Student: The target is a creatinase N-terminal domain-containing protein from unclassified Euryarchaeota, possibly just one domain of it.

Its sequence: MQDADAFDDVTFLGMARTAKRDPYRLSLFGAHLDSGERPLVLLPVQGGTLLVTDRRILEFRAHLEVHGAWNVKEFQGYMVQRSIDRASVREIEHVVRGAVDAAGNRRVEDRLQLTASNGMEEFLVSRGPEPTLSEADFAVLRDAVVGRQAK

The starting minibinder, 92 residues long: SKEGLFEEFARKIREGDEEVADVLKRILEAWPDEKVKAAKKLARIVAKYKVTIENYQRLSKVLEKAREENEGDPEVTKLLSEVFIVLESRIQ

Structure prediction before any mutation:
Amino acid sequence: MQDADAFDDVTFLGMARTAKRDPYRLSLFGAHLDSGERPLVLLPVQGGTLLVTDRRILEFRAHLEVHGAWNVKEFQGYMVQRSIDRASVREIEHVVRGAVDAAGNRRVEDRLQLTASNGMEEFLVSRGPEPTLSEADFAVLRDAVVGRQAK
Amino acid sequence: SKEGLFEEFARKIREGDEEVADVLKRILEAWPDEKVKAAKKLARIVAKYKVTIENYQRLSKVLEKAREENEGDPEVTKLLSEVFIVLESRIQ
């Protein structure tokens, strides 16, 4: 469990820059970190946030809990949807492809495909009118995920 | 009315109306002494509906500015961050 100041040196990609000035939100991510685990990169993905640490890749989603007889949804912080050990990751690729939404509008799906020792994981970064992850930002993300493990 | 603004906000977010961000701004301006209560109500509304990525971006700008204008009030800024996080979870 760590606090917002653990993120002082984190690289914020894409719209994650909003979190850079939000110590409460950063503390919600920090609550899921092990002692001494170092956050490196934050990237928004569709419906959540991807955090790359020196040990893991964490996919965060809002935790909404249903309260009372009226089924009111209440925010309970972030939950970890997926946790991937960086040691198992062989490669990460950026895939940009066209799609059409339910209303017939042209969309661009901006995806990350992560090849690990036990299979492939895929993250939808965004589905909108334009890609949201630049090549420069992807290069930074890739270096954090599969960057040199040499001493 | 103040409560009519919340109904309009819900309708515009549901319908994908780009003016939803203007309604959010009006809600935040109409509740100067009860921003905690307004933020809690906003969180419940945004939890009910999907939002377009375009409206998410518009609403995010309003929420960010509101957080900056209230940085001396940690209860308000915390709840505005919660609205943002819930809204983010609803992008279709």

What is the site like?

Tutor: It mixes charged and aromatic side chains. The binder's helix 5 lies against target residues D22, Y24, R25, F75 and Y78, while helix 4 reaches M15, R21 and R107, and helix 3 meets K73. All structures and binding outcomes here are computed, not measured.

Student: Binder S89 only grazes target G47, A62 and L64. If I introduce S89E, does binding go down?

Tutor: No, it is predicted to hold steady. The glutamate rests against target A62 and L64, and helix 4 gains polar contacts with target K20, but binder V86 loses target F75. The start remains our working design.

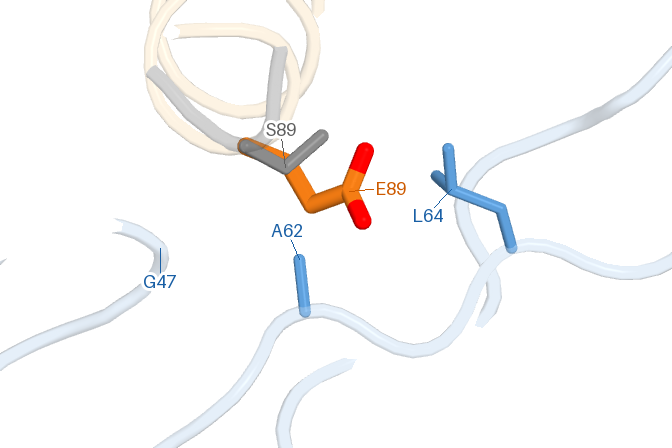
S89E near target G47, A62 and L64, with the old side chain gray, the new one orange and target residues blue. Here and below, any dashes link polar atoms that lie close in one sampled model; only those that persist from model to model count as bonds in the text.

Student: Binder I85 nestles against target R25, F75 and Y78. Following I85D, how does the mutant compare with the working design?

Tutor: Its predicted binding is far worse, and no reliable bound arrangement emerges. Putting a charge against those aromatic rings probably costs both hydrophobic contact and favorable interactions with water.

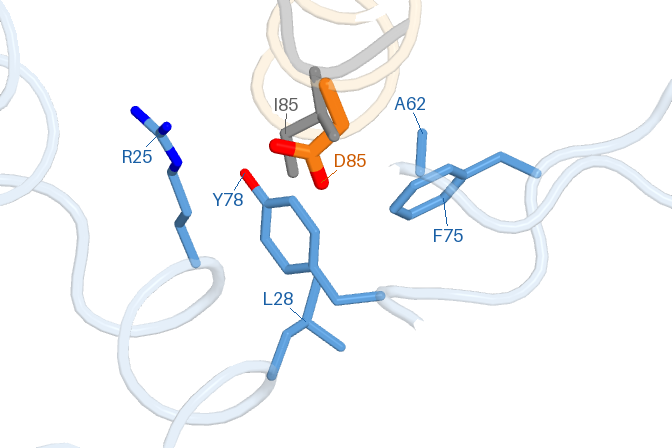
I85D laid onto the working design's pose, near target R25, F75 and Y78.

Student: I'm deciding whether to order E68W, where the binder's glutamate just brushes target R21. Does it bind better or worse?

Tutor: Worse; predicted binding drops. The tryptophan contacts target M15, A16, A19, R25, L42 and P44 and hydrogen-bonds to T49 and the G48 backbone. However, the binder sits differently, so these contacts may come at the expense of the original fit.

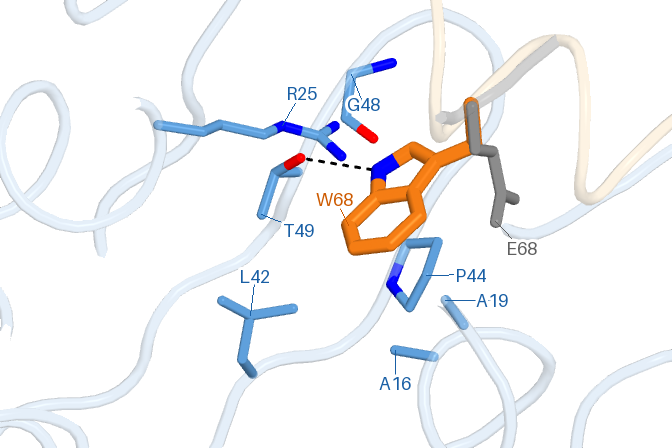
E68W with the old binder laid onto the new pose, near target A19, R25, L42 and T49.

Student: Back at binder I85, beside target R25, F75 and Y78, does binding go down with I85W?

Tutor: Yes, it is predicted to drop steeply. Tryptophan keeps target R25 and F75 and reaches D22 and Y24, but leaves Y78. Binder S81 and E82 also stop resting against target Y24, suggesting that the ring crowds its neighbors.

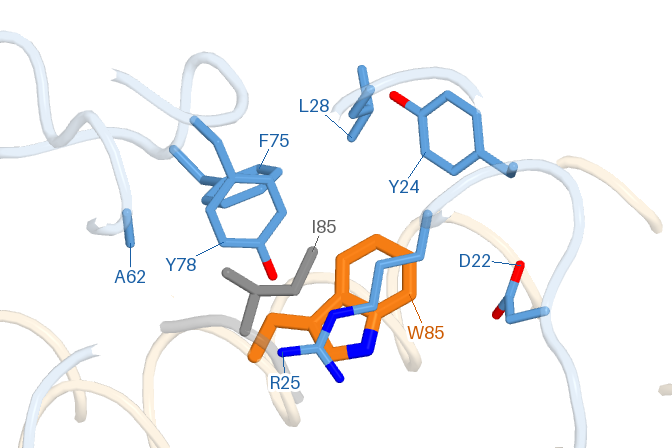
I85W among target D22, Y24, R25, F75 and Y78.

Student: Binder K78 leans on target Y24. Following K78R, how does binding compare?

Tutor: The mutant is predicted to bind better, so K78R enters the working design. Arginine still meets target Y24, and binder E68 now touches target K20. The flat guanidinium group may suit the tyrosine ring better than lysine's amine does.

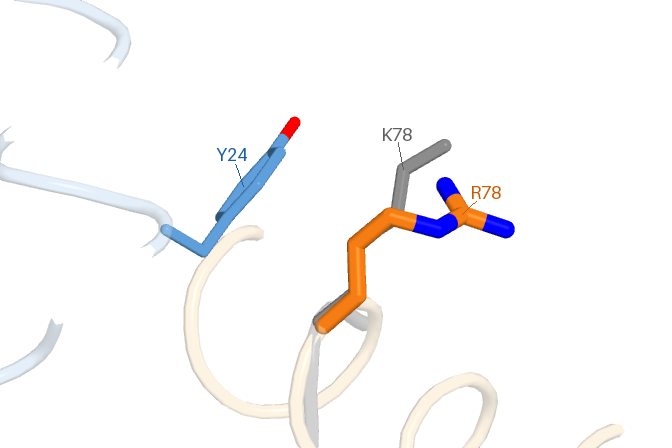
K78R beside target Y24.

Student: Binder S81 hydrogen-bonds to target D22 and touches Y24. If I order S81E, should I expect better or worse binding?

Tutor: Worse; computed binding falls. Glutamate forms a salt bridge with target R25 but brings its negative charge close to target D22. Repulsion and extra bulk probably outweigh the new pairing.

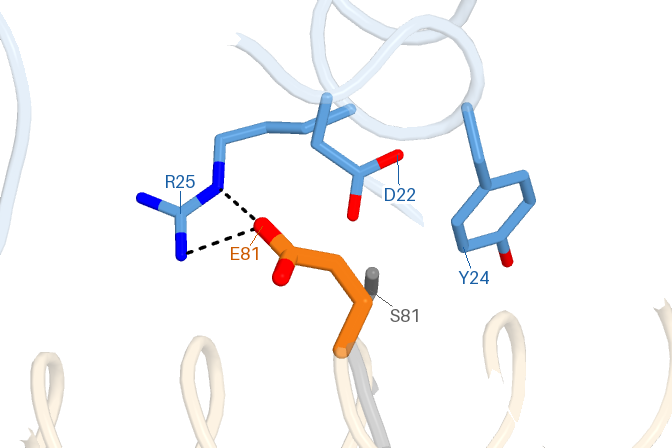
S81E with target D22, Y24 and R25.

Student: If I replace that same serine by target D22 and Y24 using S81H, does binding go down?

Tutor: Yes, the predicted drop is large. Histidine keeps both the hydrogen bond to target D22 and the contact with Y24, while binder E88 slips off target G48. The local contacts hardly explain such a loss, though the ring may be too big to let the helix settle.

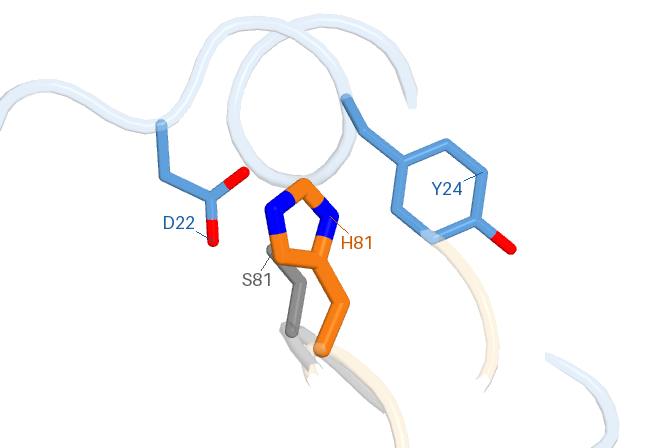
S81H next to target D22 and Y24.

Student: Binder E54 forms a salt bridge with target R107 and rests on P129. How does E54W compare with the working design?

Tutor: It binds worse in the prediction. Tryptophan touches both residues but cannot make the salt bridge, which suggests that the charge pairing matters here.

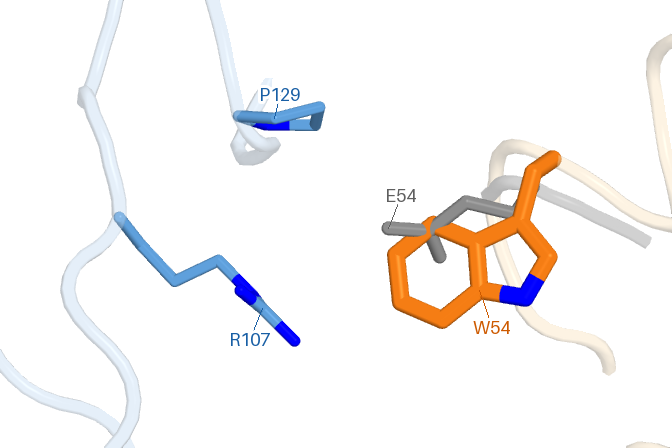
E54W beside target R107 and P129.

Student: I'm considering S81F, again replacing the binder serine that meets target D22 and Y24. Better or worse?

Tutor: Far worse, by the prediction. Phenylalanine reaches target Y24, R25 and F75, but the hydrogen bond to D22 disappears, and binder E82 loses its hold on target Y24. Glutamate, histidine and phenylalanine are all larger than serine, so limited room is the likeliest shared cause.

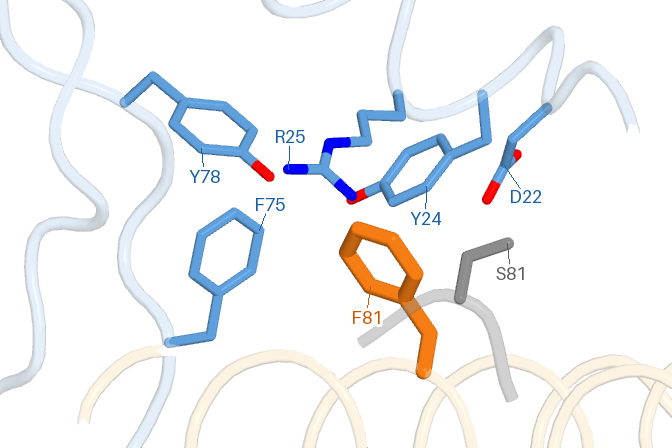
S81F among target D22, Y24, R25 and F75.

Student: In the working design, binder E68 touches target K20. If I introduce E68Y, does binding go down?

Tutor: No, modelled binding holds steady. Tyrosine finds no lasting partner on the target, so the glutamate's contact seems dispensable. The change is not carried forward.

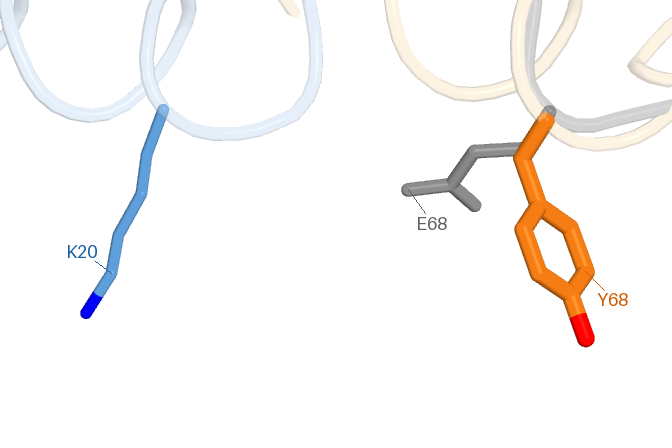
E68Y shown with target K20.

Student: Binder E88 forms a salt bridge with target R25, touches G48 and hydrogen-bonds to T49 and Y78. Following E88R, how does the mutant compare?

Tutor: It is expected to bind far worse, and it cannot be placed on the target with confidence. Reversing the charge probably turns attraction to target R25 into repulsion and disrupts the hydrogen bonds too.

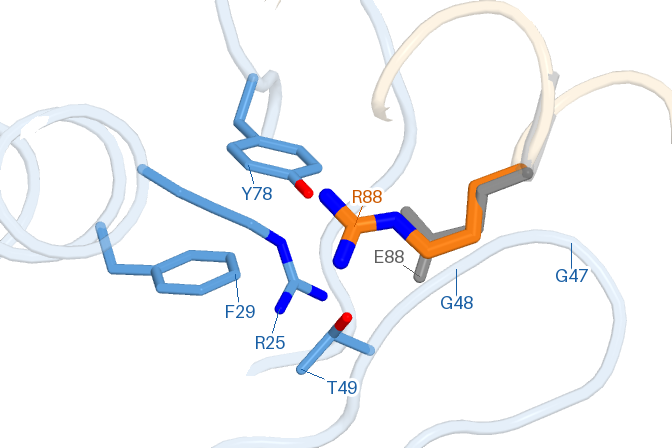
E88R laid onto the working design's pose, near target R25, G48, T49 and Y78.

Student: What about ordering S89K, at the binder serine that skims target G47, A62 and L64? Better or worse?

Tutor: Neither; predicted binding is about the same, so serine stays. Lysine lies along target A62 and L64 and hydrogen-bonds to the A62 backbone. Since either charge is tolerated without benefit, this position may be partly exposed to water.

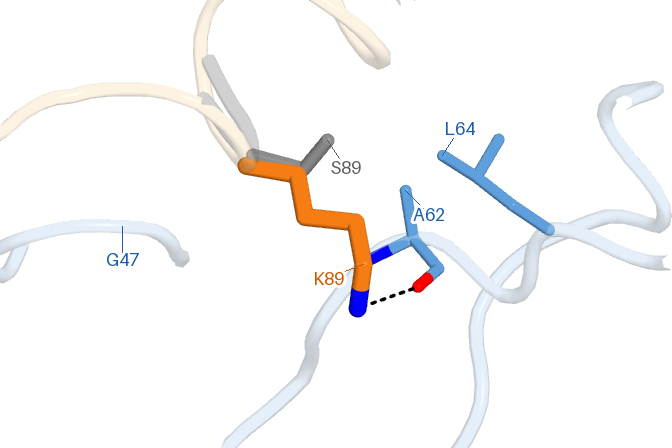
S89K near target G47, A62 and L64.

Student: Binder Q57 sits against target M15. Does binding go down if I introduce Q57S?

Tutor: No, it stays level in the prediction. The shorter serine has no consistent contact with the target, so the glutamine probably contributes little. The working design keeps Q57.

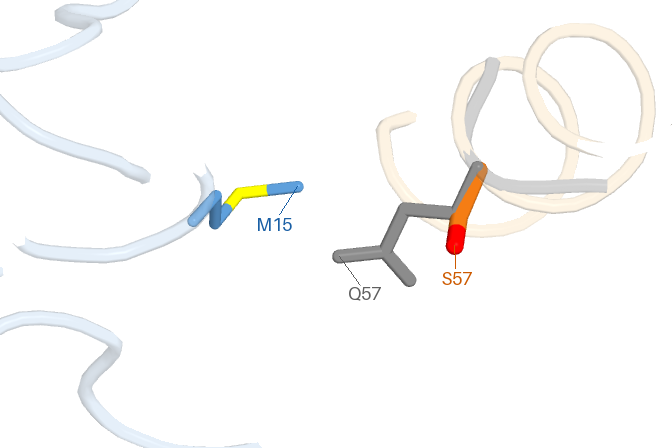
Q57S shown with target M15.

Student: Binder A47, on helix 3, touches target K73. Following A47V, how does binding compare?

Tutor: It is predicted to improve, and A47V joins K78R in the working design. Valine still meets target K73, perhaps covering more of its hydrocarbon stem. The contacts alone don't explain the gain: no new partner appears, and binder R44 and V86 lose target V72 and L64, respectively.

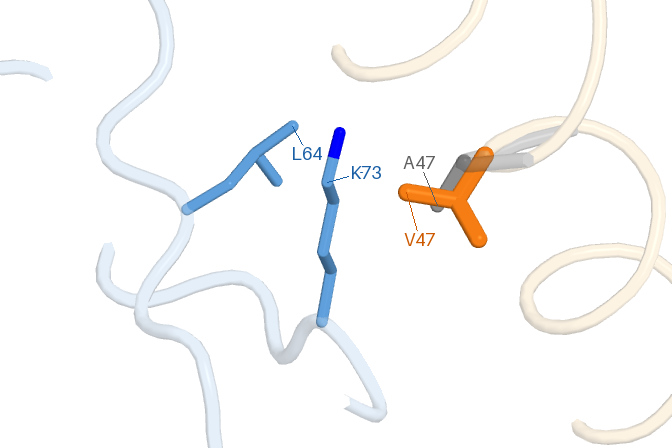
A47V with target L64 and K73.

Student: Binder I53 contacts target M15. If I order I53L, does it bind better or worse than the working design?

Tutor: Neither; computed binding is about the same. Leucine also contacts target M15, so these similar hydrophobic side chains appear interchangeable. Isoleucine stays.

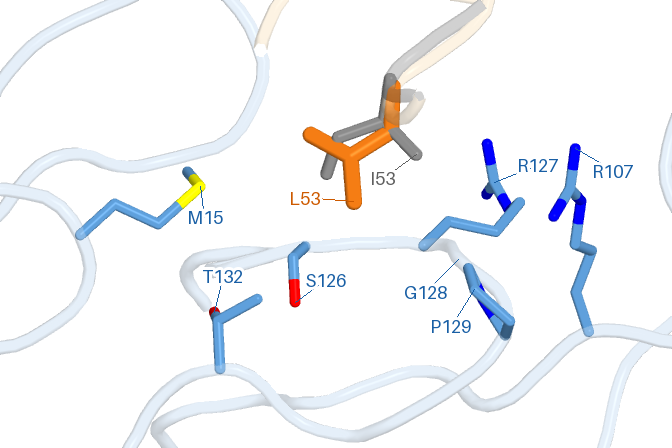
I53L with target M15, R107 and P129.

Student: Which design comes out best overall?

Tutor: The one carrying A47V/K78R, which has a confidently modelled interface and is predicted to bind better than the start.

Its sequence: SKEGLFEEFARKIREGDEEVADVLKRILEAWPDEKVKAAKKLARIVVKYKVTIENYQRLSKVLEKAREENEGDPEVTRLLSEVFIVLESRIQ

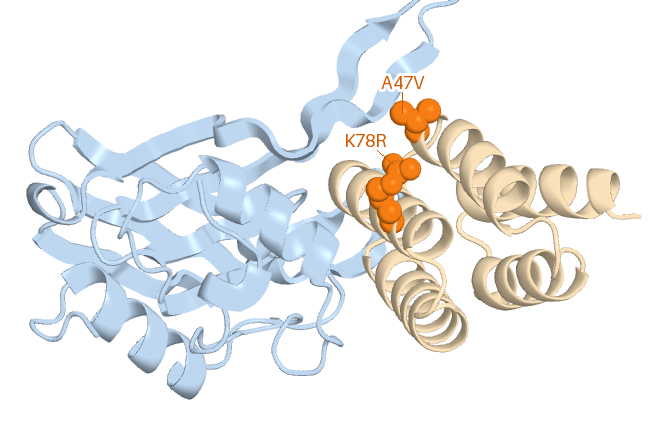
The whole final complex, with the target pale blue, the binder pale orange and the A47V/K78R side chains as orange spheres.

Student: So what does this target want from a binder?

Tutor: The predictions favor a closely fitted helix 5. On the binder, that means a small serine at 81 to hydrogen-bond with target D22, a moderately sized hydrophobic isoleucine at 85 against target R25, F75 and Y78, and a glutamate at 88 to engage target R25, T49 and Y78. Binder E82, F84 and V86 also line this face, although no mutant tests them.

Around that core, they favor glutamate at binder position 54 opposite target R107, arginine at 78 against target Y24, and valine at 47 against target K73. Binder positions 53, 57 and 89 tolerate the changes tried without gaining from them, while 68 accepts tyrosine but not tryptophan.

They argue against larger side chains at binder position 81, aspartate or a bulky ring at 85, a positive charge at 88, and trading the salt bridge at 54 for an aromatic contact. Extra contacts alone are a poor guide here: the predicted gains come from modest changes at contacts the binder already makes.